A site built from exposed strands and loops poses a particular chemical problem: a binder must cover nonpolar side chains while accommodating the backbone groups and charges among them. Here the site belongs to 6-carboxy-5,6,7,8-tetrahydropterin synthase from Micrococcales, and the binder is a helical protein of 90 residues. All structures and outcomes are model predictions, and experiments might show different effects on binding.

Target sequence: MLARNYLQPGGEEPDRHPDKKEKTMFGLTVNDHVMIAHSLPDEFFGSAQGMHGATLDVSASFTRPSLDEHSVVLDIGEAMSMLDAALSPLRYANLDEHPDFAGKLSTTEAIAEYIGQRLTESLADRPEIGISIELRENPRAAITYTVPESA

Starting binder: MAEEILELFREARREFGDQAMPDEEAERAARVLVEILEELGVELSPEEKEEQVKKVAVVFLPAGDDPELFRRPVREIVEDLRRERRRRRR

Initially, the binder's third helix lays Lys55, Val58 and Val59 across target Met35, Ile36, Ala37 and Tyr92, while Leu61 and Pro62 meet target His52. The first helix contributes Phe16, and the fourth reaches target His33, Thr55 and Asp57. Each mutant is made from, and compared with, the current lead, at first this starting design.

Val59Ala/Leu61Lys/Pro62Arg is strongly disfavored by the calculation. The original residues cover target Met35 and His52, and Leu61 forms a backbone hydrogen bond with target Gly53. The mutant has no reliable pose, so any explanation is tentative, but trimming one nonpolar side chain and charging two others plausibly spoils this patch.

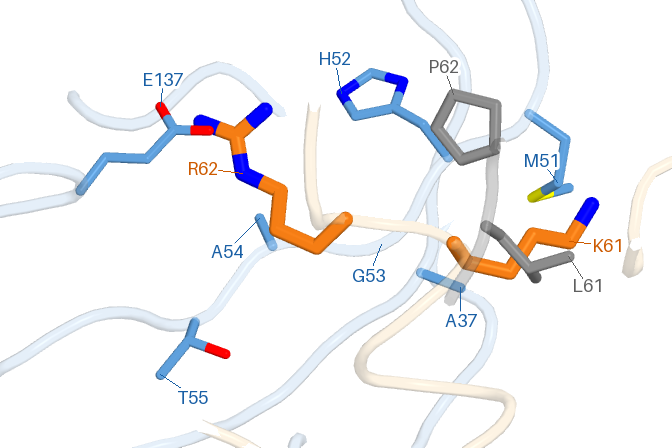
Pro62Arg and Leu61Lys, laid onto the earlier pose near target Met51, His52 and Gly53, with old side chains gray, new ones orange and target residues blue. Each close-up shows one of several predicted models, with close polar atoms joined by dashes; only those that persist from model to model count as bonds in the text.

The calculation strongly favors Pro62Thr/Glu76Asp, which becomes the current lead. The binder shifts, and Thr62 rests on target Met35, Gly53 and Ala54, where proline met His52. Glu76 lay on target His33, near the like-charged Asp57; the shorter Asp76 only grazes Tyr92. Binder Glu15 gains a hydrogen bond to target Asn94 and Phe16 reaches Met51, while Arg72 loses its salt bridge to Asp57. Both a better fit and reduced repulsion may contribute.

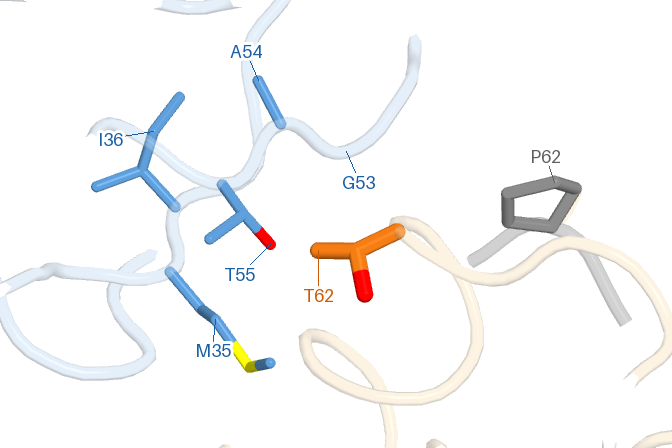
Pro62Thr beside target Met35, Gly53 and Ala54, with the old binder laid onto the new pose.

Phe16Ser/Lys54Phe is disfavored. Serine loses the phenyl ring's hold on target Met51 and Asn94, and neighboring Glu15 also disengages. Phe54 settles against Asn94, whereas lysine only brushed Tyr92, but this apparently fails to compensate.

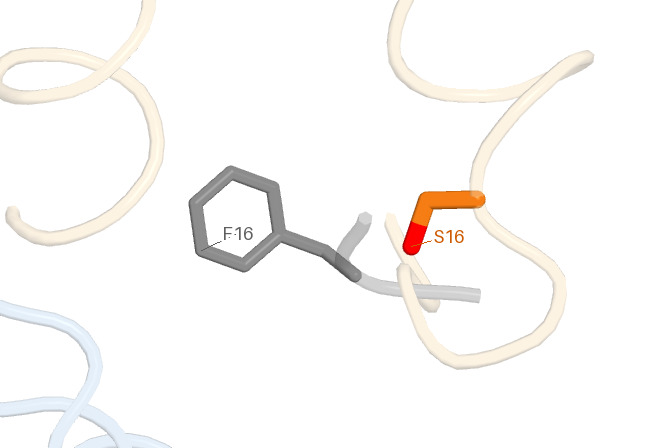
Phe16Ser, with the old binder laid onto the new pose and no target residue near enough to draw.

Leu61Val/Ile77Leu is also disfavored by the calculation. Val61 touches target His52 but lacks leucine's backbone hydrogen bond to Gly53, while either isomer at position 77 lies on target Tyr92. Branching next to the backbone may make valine harder to align, although the two replacements are not separated.

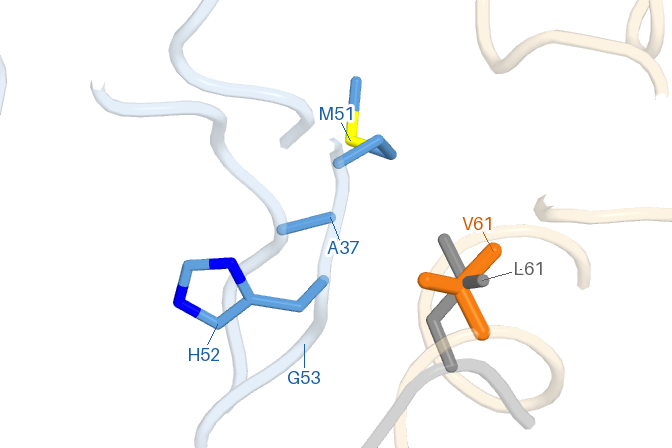
Leu61Val beside target Ala37, Met51, His52 and Gly53.

For Phe16Arg/Val58Leu/Thr62Ile, the calculation is strongly unfavorable. Arginine scarcely reaches target Met51 and Asn94, Leu58 exchanges Ile36 for Asn94, and Ile62 gives up Ala54. Binder Glu15 and Val59 lose contacts too, suggesting that the larger aliphatic groups, the missing ring or both unseat the helices.

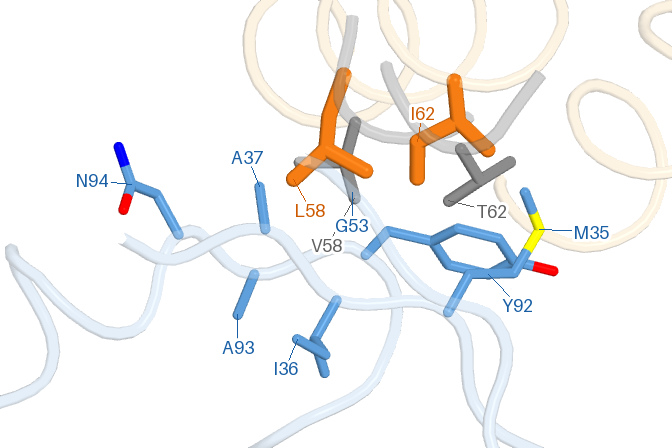
Val58Leu and Thr62Ile among target Met35, Ile36, Ala37, Gly53 and Tyr92.

Phe16Leu/Leu61Gly is likewise heavily disfavored. Leu16 keeps target Asn94 but misses Met51, and the flexible Gly61 loses the hydrogen bond to target Gly53. In the shifted pose, binder Phe60 takes over that bond and Arg72 again pairs with target Asp57, but Glu15 loses its contacts.

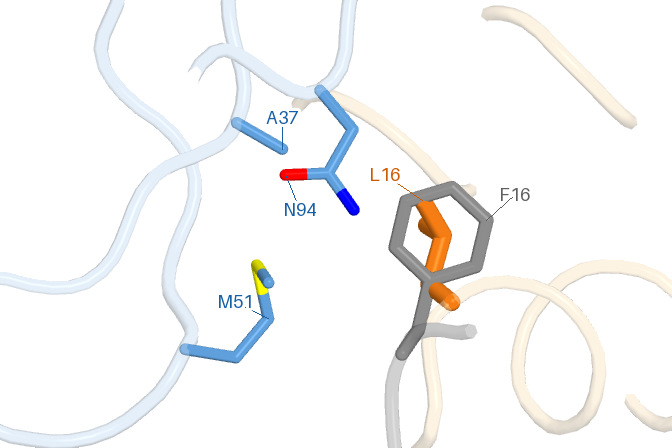
Phe16Leu beside target Ala37, Met51 and Asn94.

Phe16Leu/Lys55Tyr is disfavored by a wide margin. In the current lead, Phe16 covers target Met51 and Asn94, and Lys55 lies against Tyr92. The mutant cannot be placed with confidence, so no new contacts explain the result.

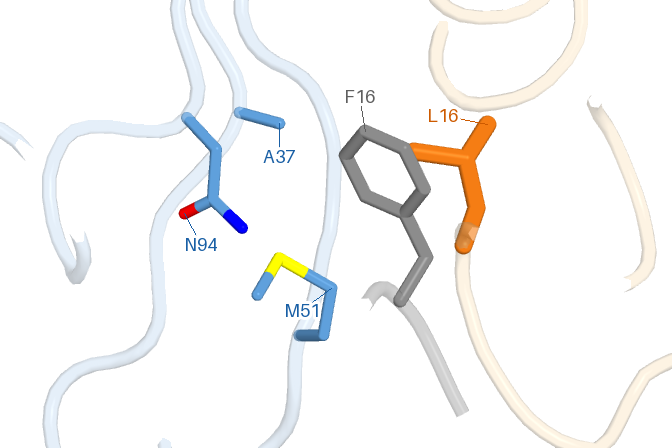
Phe16Leu with target Ala37, Met51 and Asn94 drawn alongside.

The calculation disfavors Asp76His/Ile77His. His76 loses aspartate's marginal contact with target Tyr92, while His77 occupies isoleucine's place on that ring. The contacts change little, but a polar imidazole may be a poorer partner there than a hydrocarbon.

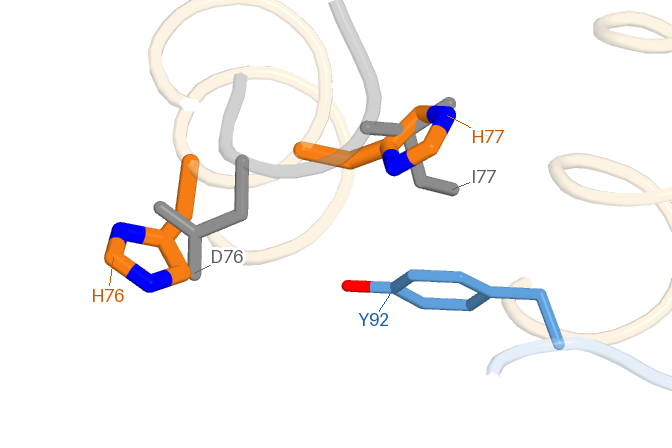
Ile77His and Asp76His beside target Tyr92.

Phe16Asn/Thr62Leu is strongly disfavored. Leu62 keeps threonine's partners, although binder Val59 comes away from target Met35. The small, polar Asn16 abandons target Met51 and merely skims Asn94 and Glu97, and Glu15 lets go. Loss of the ring is a likely contributor.

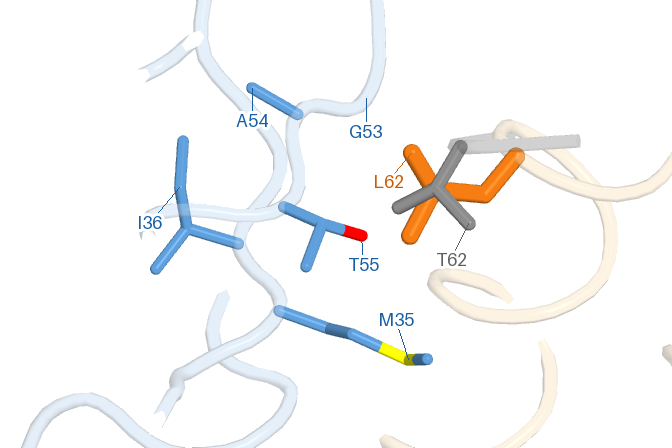
Thr62Leu beside target Met35, Gly53 and Ala54.

Phe16Trp/Pro73Thr/Asp80Glu is favored by the calculation and becomes the current lead. The indole retains target Met51 and Asn94 and extends to Glu97, forming a hydrogen bond that phenylalanine cannot offer. Binder Lys54 gains a salt bridge to Glu97, while Glu15 loses its hydrogen bond and packing. Thr73 adds target Tyr92 to proline's Met35 contact, and position 80 leaves the interface. Tryptophan is an attractive explanation, though it is not tested alone.

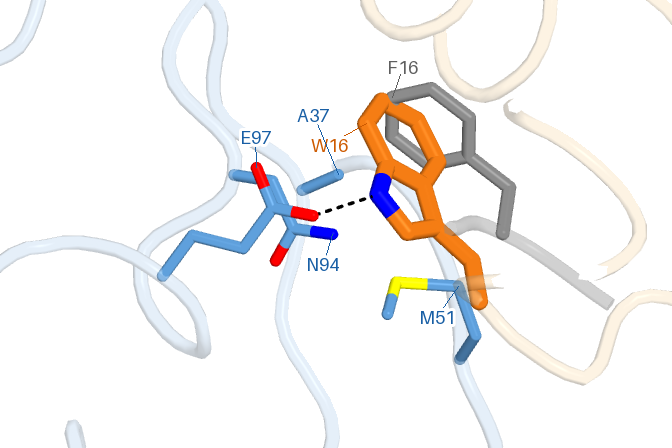
Phe16Trp beside target Met51, Asn94 and Glu97.

Thr62Val/Glu80Asp is neither favored nor disfavored, and is not retained. Valine, similar to threonine in shape, meets the same target Met35, Gly53 and Ala54, so the hydroxyl appears dispensable. Neither acid at position 80 engages the target.

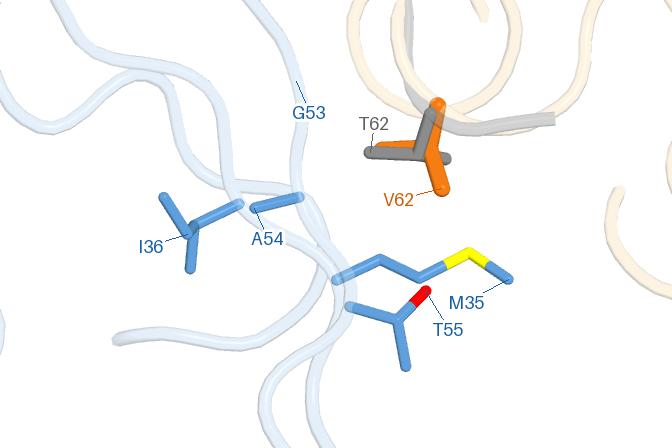
Thr62Val beside target Met35, Gly53 and Ala54.

The calculation favors Ala12Val/Lys49Ala, and both replacements are carried forward. Neither position has a persistent target contact before or after, and binder Val58 and Leu61 actually lose touch with target Asn94 and Met51, respectively. The contacts do not account for this gain.

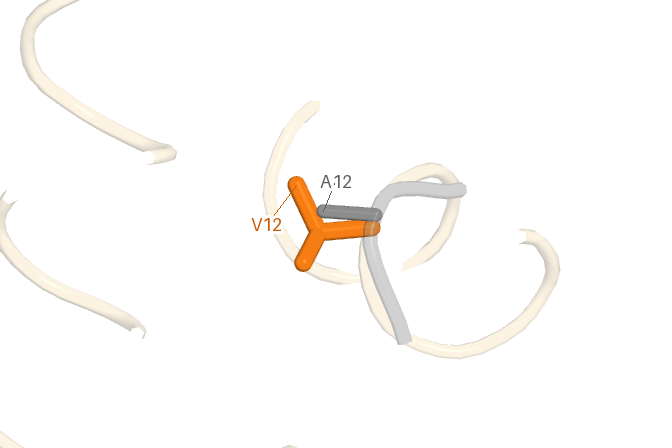
Ala12Val, with no target residue close enough to be shown.

Trp16Pro/Lys55Arg/Val58Ile is markedly disfavored. Proline, a poor fit in helices, forfeits target Met51 and the hydrogen bond to Glu97, and the Lys54 salt bridge disappears. Arg55 stays on target Tyr92, while Ile58, like leucine earlier, trades Ile36 for Asn94. A new hydrogen bond from Thr62 to the backbone of target Ala54 apparently cannot offset these losses.

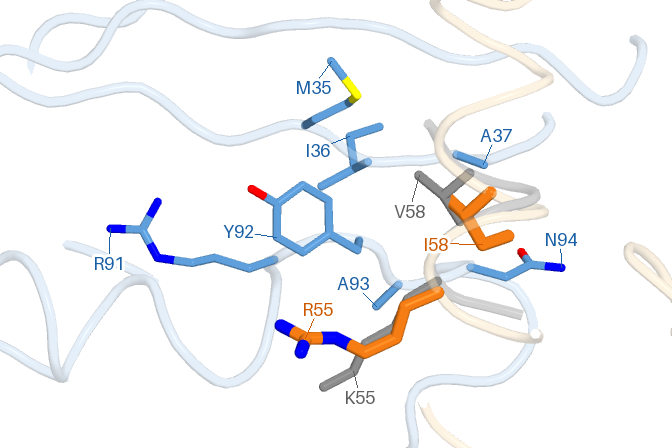
Val58Ile and Lys55Arg near target Ile36, Ala37, Tyr92 and Asn94.

Ala2Gly/Val34Ala/Arg82Lys leaves the calculation essentially unchanged and is set aside. These positions, in the first, second and fourth helices, make no lasting target contact in either form, consistent with their tolerance.

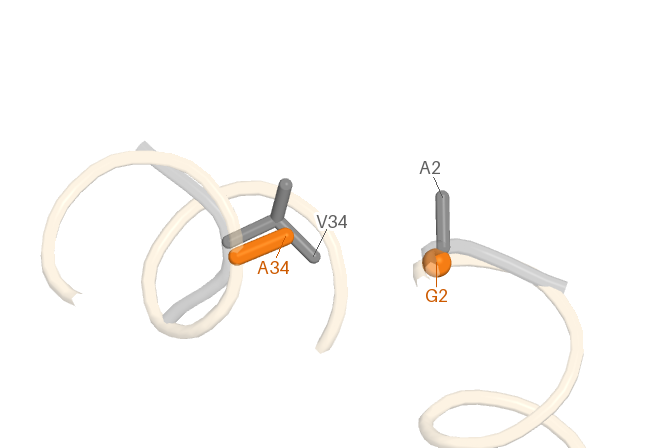
Ala2Gly and Val34Ala, with no target residue within drawing range.

Ala2Ser/Thr62Pro is disfavored. Position 2 stays clear of the target, and the restored proline meets threonine's partners, with some extra packing elsewhere, so contacts do not explain the decline. Proline's constrained backbone and missing amide hydrogen may suit this part of the helix less well.

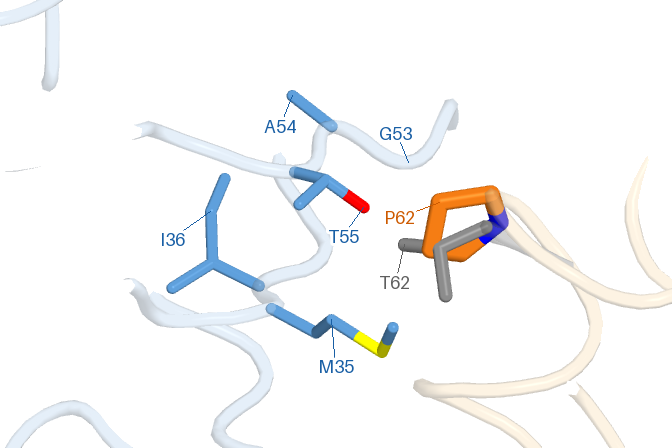
Thr62Pro beside target Met35, Gly53 and Ala54.

Asp18Ile/Arg90Gln is favored by the calculation and becomes the current lead. In the loop after the first helix, aspartate made no stable contact, whereas isoleucine just reaches target Met51, and binder Leu61 returns to that methionine. Position 90 remains off the interface. A less polar environment for Met51 may help, although the new contact is slight.

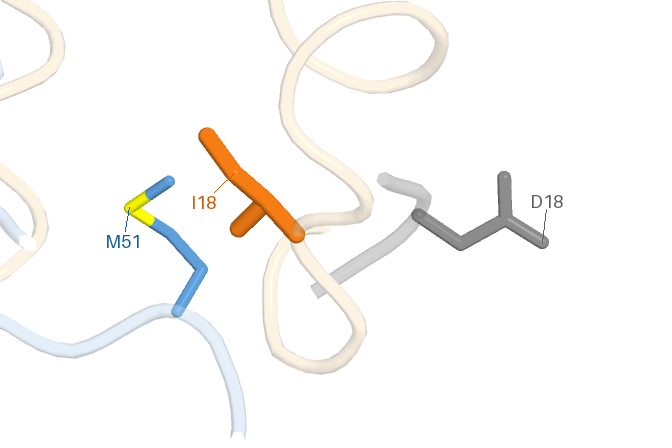
Asp18Ile beside target Met51.

This mutant is the best design overall, strongly favored over the start and with a confidently predicted interface. It carries Ala12Val, Phe16Trp, Asp18Ile, Lys49Ala, Pro62Thr, Pro73Thr, Glu76Asp, Asp80Glu and Arg90Gln.

Final binder: MAEEILELFREVRREWGIQAMPDEEAERAARVLVEILEELGVELSPEEAEEQVKKVAVVFLTAGDDPELFRRTVRDIVEELRRERRRRRQ

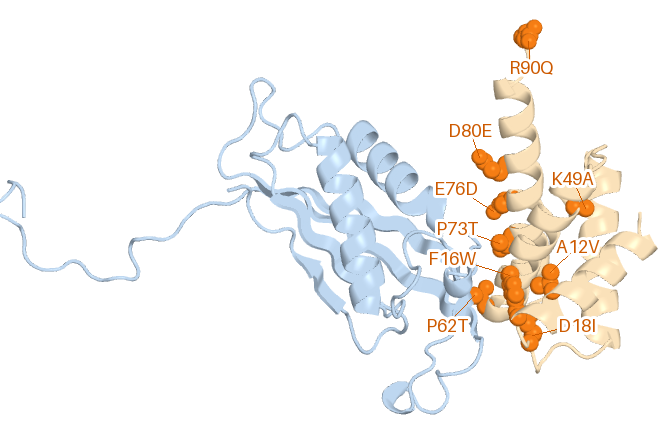
The final complex, with the target pale blue, the binder pale orange and side chains that differ from the start as orange spheres.

For this target, the predictions favor compact nonpolar packing flanked by a large aromatic residue. Binder Val58 and Val59 cover the surface around target Met35 and Tyr92, and Lys55, Thr73 and Ile77 also lie against that tyrosine. Position 62 suits a small branched residue, threonine or valine, over target Met35, Gly53 and Ala54. Leu61 and Trp16 share target Met51, and Trp16 and Lys54 answer the charge of target Glu97 with a hydrogen bond and a salt bridge, although binder Glu15 remains close to that acid.

Because the replacements come in groups, the cautions rest on patterns. Every mutant that removes the aromatic ring at position 16, replaces Leu61 or enlarges Val58 is disfavored. The predictions also argue against restoring proline at 62, and more tentatively against long side chains there or histidine at 77.